A glycine, offering backbone where other residues offer side chains, sits in a short loop beside two strand phenylalanines on the DUF695 domain-containing protein of Enterobacteriaceae. This patch is the target of a nanobody. Structures and binding effects alike are computed, and however plausible, none has been measured.

Target sequence: MAKARFFVFENLDDNKYYWEFRWQKRTFSGGPFENRDFALEDLEVVIPLIGDAPIMKLVNSIDEKDVASPGSMDKYPLYFMLYPNDNDRWLWRCCRNKDNETLFRSSDESSIADGFSSFDDAMESAKKLRSIIEHAEIVDGAGVMIPYMHFSPEFSQKYEIGDMHPSHEFIKKNKI

Starting nanobody: EVQLVESGGGLVQAGGSLRLSCVASGIDIKDDFLAWYRQPPGNERDWVATILGDLTEAADSVKGRFTVSRDNAKNTLYLQMNSLEPEDTATYYCWDLDVNIWGQGTLVTVSS

Backbone model:
Amino acid sequence: MAKARFFVFENLDDNKYYWEFRWQKRTFSGGPFENRDFALEDLEVVIPLIGDAPIMKLVNSIDEKDVASPGSMDKYPLYFMLYPNDNDRWLWRCCRNKDNETLFRSSDESSIADGFSSFDDAMESAKKLRSIIEHAEIVDGAGVMIPYMHFSPEFSQKYEIGDMHPSHEFIKKNKI
Amino acid sequence: EVQLVESGGGLVQAGGSLRLSCVASGIDIKDDFLAWYRQPPGNERDWVATILGDLTEAADSVKGRFTVSRDNAKNTLYLQMNSLEPEDTATYYCWDLDVNIWGQGTLVTVSS
Repeated sequence: MAKARFFVFENLDDNKYYWEFRWQKRTFSGGPFENRDFALEDLEVVIPLIGDAPIMKLVNSIDEKDVASPGSMDKYPLYFMLYPNDNDRWLWRCCRNKDNETLFRSSDESSIADGFSSFDDAMESAKKLRSIIEHAEIVDGAGVMIPYMHFSPEFSQKYEIGDMHPSHEFIKKNKI
Repeated sequence: EVQLVESGGGLVQAGGSLRLSCVASGIDIKDDFLAWYRQPPGNERDWVATILGDLTEAADSVKGRFTVSRDNAKNTLYLQMNSLEPEDTATYYCWDLDVNIWGQGTLVTVSS
């Protein structure tokens, strides 16, 4: 199967960094970040940890203003929620726990006909995207694959606040 | 059949401008990762600039001088090159990462 990819770019309009995730003509983004290392650090959270993101089922359509992560999920950086719309179609979103920002979603919700006819179909869709993102590649602006840096005790203990992020040095050494 | 065809190269004096085109056929490039690379004589191929969606990025050596853009209606990628310098002399290639296809290249020569 084609691999899912995150692209890390500097936007020349604002000189800030972003990541974009592209899969099956769908595009999602994160940012702005002040530098490339911050965008890469965010992906080092999103990619390995989305696999453990809890999934919660809502029984009513949502108002984004009223949705907040449950307190029992405070230890998870990401979560999924599955919810019906007003046309009894099922949708899902993946959100950051800290601020409920939506990172990924099943549809743009531009039509009441969007979504899945059943909860089970929506659940399978969310699980599929979770699995795909967990194994995604990171590609820089030149189209060069950046080796994925997984969290490890050695990696986490090696750096203090203000130290150069190791993926930046690793990227320089492995640039094609 | 998928093809990318570059054009617009030529001889230009330092300080001049050129616009390169890369016309795609057999695919719709609207959502693709599209990049320009260049190969100076006797050297390796170097990244120049990339466009993906609304995002663009350029190598430090060309920032402020080169602009990448796309015209979806014409299925064409552009590179606008301003303030050209002799070190910009190279064969310029367009590349579509999503299908991993390169164009044939177009030669740009910048004279003093």

Numbering is sequential along each chain. The target's loop comprises G141, A142 and G143, and the phenylalanines are F7 and F9. Edits always name binder residues, and each candidate is compared with the template, the best design so far.

The first candidate is F33I/L55E. In CDR1, F33 lies against the target's F7, F9 and glycine loop, while L55 in CDR2 touches its F9, N11, Y18 and E20. The predicted binding call is a large loss. No reliable pose emerges. Losing a ring and placing an acid near the target's E20 could each contribute.

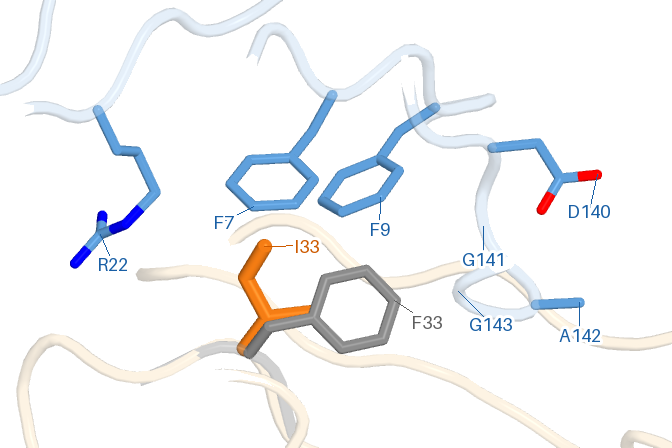
F33I overlaid on the template's pose near F7, F9 and G141–G143, with the old side chain gray, the new one orange and target residues blue. In every panel, a dashed line is a polar contact in that particular model; only those that persist from model to model count as bonds in the text.

F33H/T50L changes the same ring along with CDR2's T50, which touches the target's F9 and hydrogen-bonds to the G141 backbone. Where these edits are made, predicted affinity falls steeply. The binder cannot be placed with confidence. Histidine is more polar than phenylalanine and leucine lacks a hydroxyl, so either may be responsible.

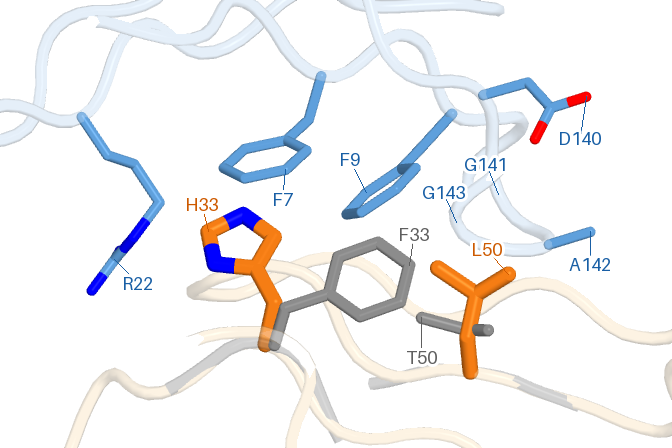
F33H/T50L overlaid on the template's pose near the target's F7, F9 and G141–G143.

D31P/L55I alters CDR1's D31, whose backbone hydrogen-bonds to the target's R22, and L55, which rests on the target's F9 and its neighbours. This candidate is predicted to bind far more loosely. Its pose is uncertain. Proline may distort CDR1, or branched isoleucine may fit poorly against the strands.

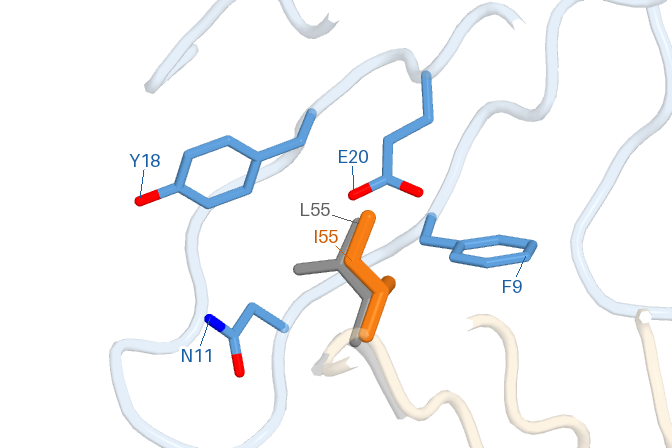
L55I overlaid on the template's pose near the target's F9, N11, Y18 and E20.

E57D shortens a CDR2 acid that touches the target's F9 and E10, close to the latter's like charge. Upon this edit, the complex is predicted to form more readily. D57 keeps those contacts, touches G141 and hydrogen-bonds to the E10 backbone. The shorter side chain probably suits that bond, offsetting repulsion from E10, which the binder's D60 now also approaches. E57D enters the template.

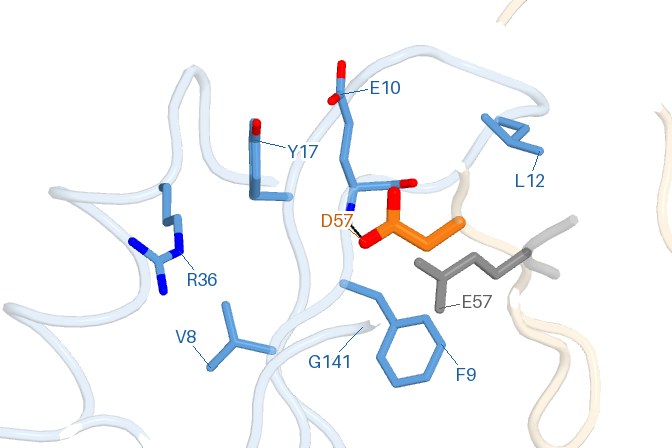
E57D beside the target's F9, E10 and G141.

T56M/D57S edits that aspartate and its neighbour T56, which touches the target's L12 and pairs with it backbone to backbone. The computed call is a gain. M56 retains both interactions and adds a backbone hydrogen bond to the target's N11, while S57 keeps the E10 backbone bond without the charge. Relieved repulsion is a plausible reason, though the edits cannot be separated. Both are carried forward.

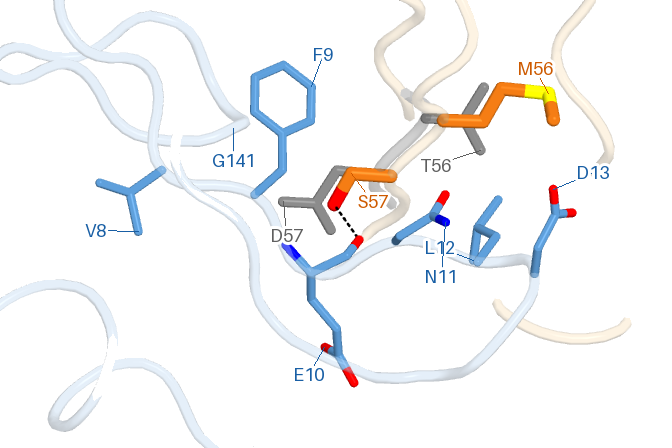
T56M/D57S beside the target's F9, E10, N11 and L12.

L55W/M56K replaces L55, now touching the target's F9, N11 and E20, and M56, which engages its N11 and L12. With this pair, modelled affinity climbs. W55 lies against F9 and hydrogen-bonds to E20, and K56 keeps the L12 interactions but not the N11 bond. The binder's L52 and S57 lose touch with F9. Tryptophan may suit this spot by offering both a ring and a hydrogen-bond donor, although lysine may share the credit. The pair joins the template.

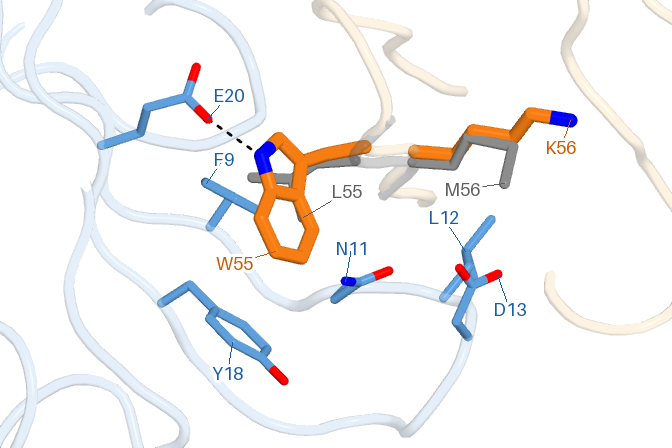
L55W/M56K beside the target's F9, N11, L12 and E20.

D54S/D98N removes two acids: D54 in CDR2 has no lasting target contact, and D98 in CDR3 only grazes the target's R5. The candidate is predicted to bind about as tightly as the template, which is retained. Neither new residue makes a steady contact, suggesting that both positions are peripheral.

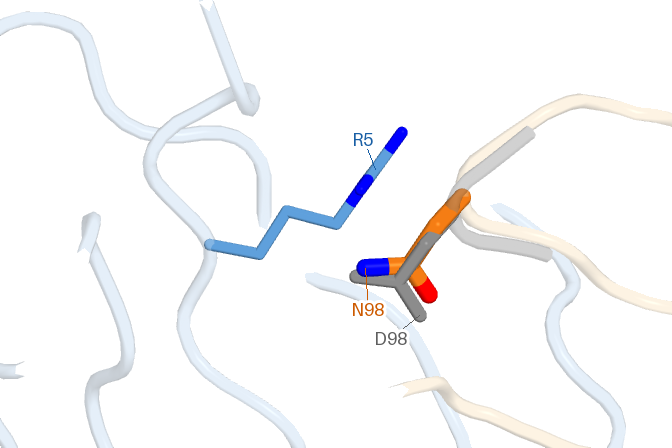
D98N near the target's R5.

T50V/W95Y changes T50, bonded to the target's G141 backbone, and CDR3's W95, which rests on G143. Upon these edits, the modelled complex forms much less readily. V50 merely brushes G141, Y95 has no steady contact, and the pose shifts. The binder's F33 leaves the loop for the target's E20 and R22, and its D32 forms a salt bridge with the target's K25. Losing the hydroxyl and the larger ring together seems to release the loop.

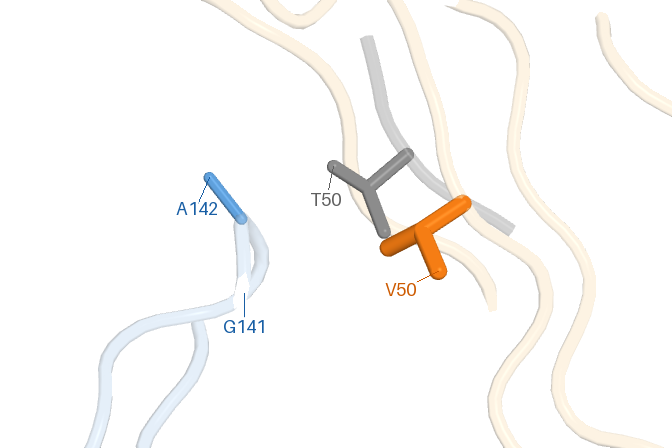
T50V near the target's G141 and A142.

F33I/W95F shrinks two residues covering that loop: F33 spans the target's F7 and G141–G143, and W95 meets G143. The predicted call is a heavy loss. I33 touches F7 and R22 instead of the loop, and F95 finds no stable partner. New contacts, including a backbone bond from the binder's L97 to the target's R5, accompany the loss of W55's bond to E20. Smaller side chains probably cannot cover the loop as well.

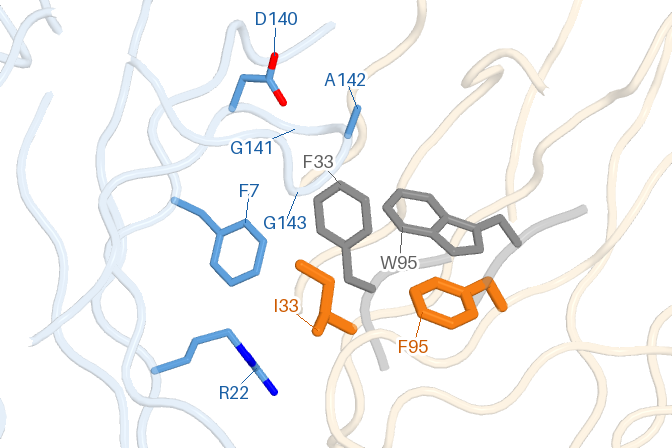
F33I/W95F near the target's F7, R22 and G141–G143.

T50R/S57E replaces two small residues that hydrogen-bond to the target's backbone, at G141 and E10 respectively. Here, predicted affinity drops sharply. No dependable pose is found. Arginine may crowd the loop, while glutamate returns a negative charge to a position beside E10.

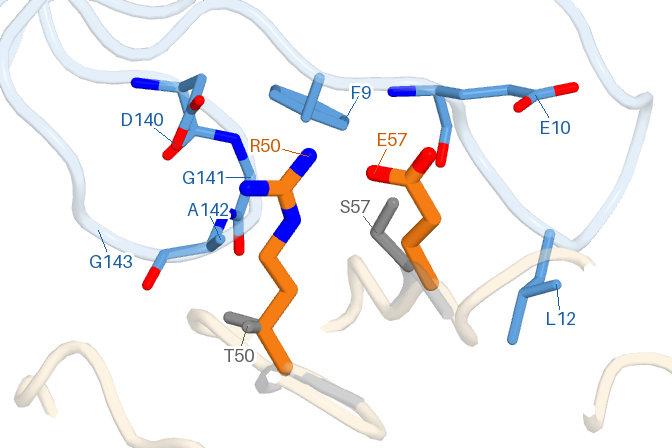
T50R/S57E overlaid on the template's pose near the target's F9, E10 and G141.

L97Q edits a CDR3 leucine lying against the target's R5 and F7. The variant is expected to bind far more loosely than the template. Its placement is unresolved, but this lone edit suggests that a polar amide poorly replaces hydrocarbon beside F7.

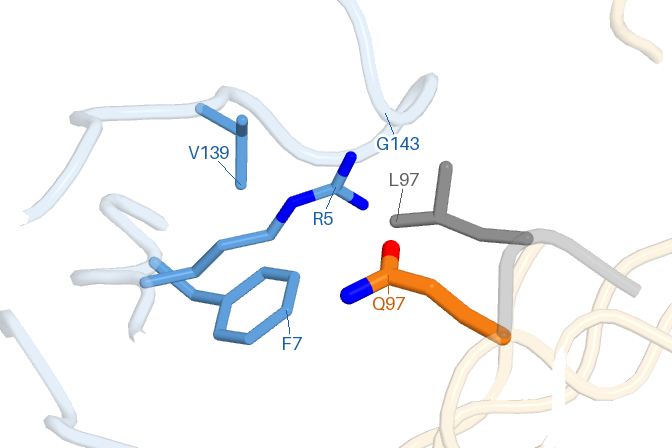
L97Q near the target's R5, F7, V139 and G143.

L97H puts a ring in place of the same leucine, against the target's R5 and F7. Upon this edit, the complex is predicted to form far less readily. Again there is no trustworthy pose. Histidine, like glutamine, probably lacks the nonpolar surface that fits here.

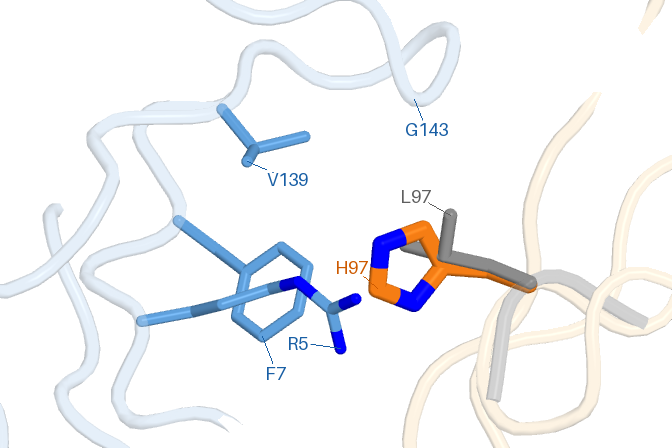
L97H overlaid on the template's pose near the target's R5 and F7.

F33V/T50S trims F33, which covers the target's F7 and loop, and T50, which bonds to G141. The computed call is a large loss. S50 keeps the bond, but V33 leaves the loop, touching only F7 and R22. The binder's W47 loses its G141 bond and W95 its G143 contact, although L52 regains the target's F9. A hydroxyl at position 50 thus appears insufficient when the surrounding packing is reduced.

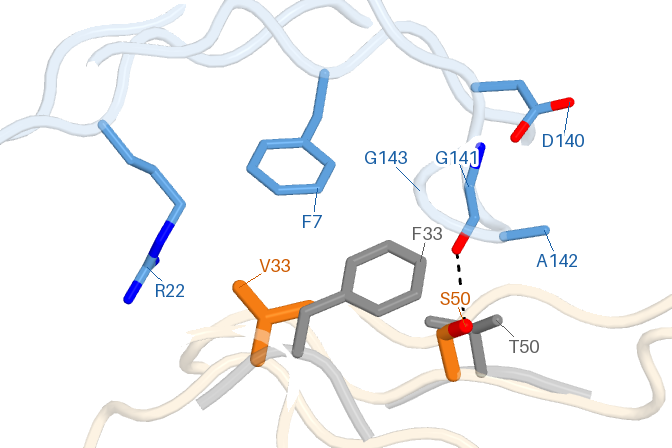
F33V/T50S near the target's F7, R22 and G141–G143.

T50Y exchanges the threonine bonded to the target's G141 for a much larger hydroxyl-bearing residue. With this edit alone, modelled affinity plunges. No convincing pose results, plausibly because the ring does not fit and its hydroxyl lies too far out to preserve the bond.

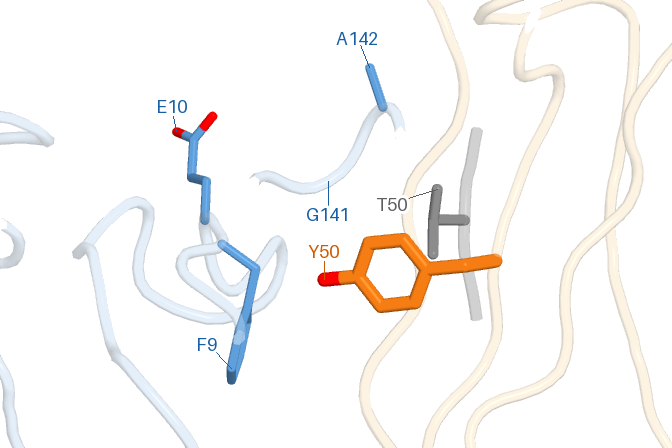
T50Y near the target's F9, E10, G141 and A142.

D31V/L97S alters D31, now only skimming the target's R22, and L97, which meets its R5 and F7. The candidate is predicted to bind much more weakly. Its pose remains undetermined. A poor fit for serine would agree with the other polar replacements of L97, though valine may contribute.

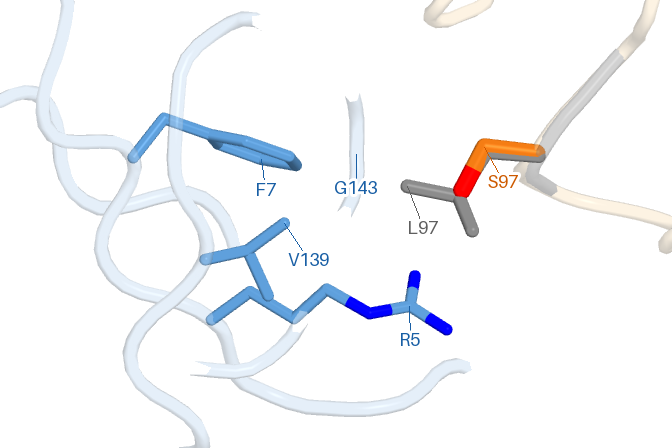
L97S overlaid on the template's pose near the target's R5 and F7.

The best design overall carries L55W/T56K/E57S, all in CDR2. It is predicted to bind far better than the starting nanobody, with moderate confidence in the modelled interface.

Final nanobody: EVQLVESGGGLVQAGGSLRLSCVASGIDIKDDFLAWYRQPPGNERDWVATILGDWKSAADSVKGRFTVSRDNAKNTLYLQMNSLEPEDTATYYCWDLDVNIWGQGTLVTVSS

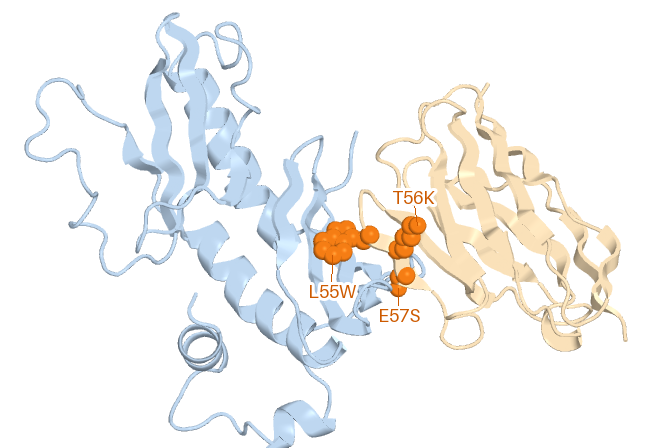
The final complex, with the target pale blue, the binder pale orange and side chains differing from the start as orange spheres.

The predictions favor a binder that covers the target's glycine loop with large aromatic residues and hydrogen-bonds to its backbone. F33 and W95 supply the cover, although neither is edited alone. T50 and the unedited framework residues Y37 and W47 supply the bonds, and position 50 appears to need a compact hydroxyl-bearing side chain. Beside the target's F7, nonpolar L97 is favored, with L52 also in contact.

Along the target's F9–L12 stretch, the predictions favor tryptophan at binder position 55, reaching F9 and E20, backbone pairing from position 56 to L12, and a small, neutral hydrogen-bonding residue at 57. The binder's K63 adds a salt bridge to E10. The changes to avoid are smaller side chains over the loop, bulk at 50, polar residues at 97 and a long acid at 57 facing E10.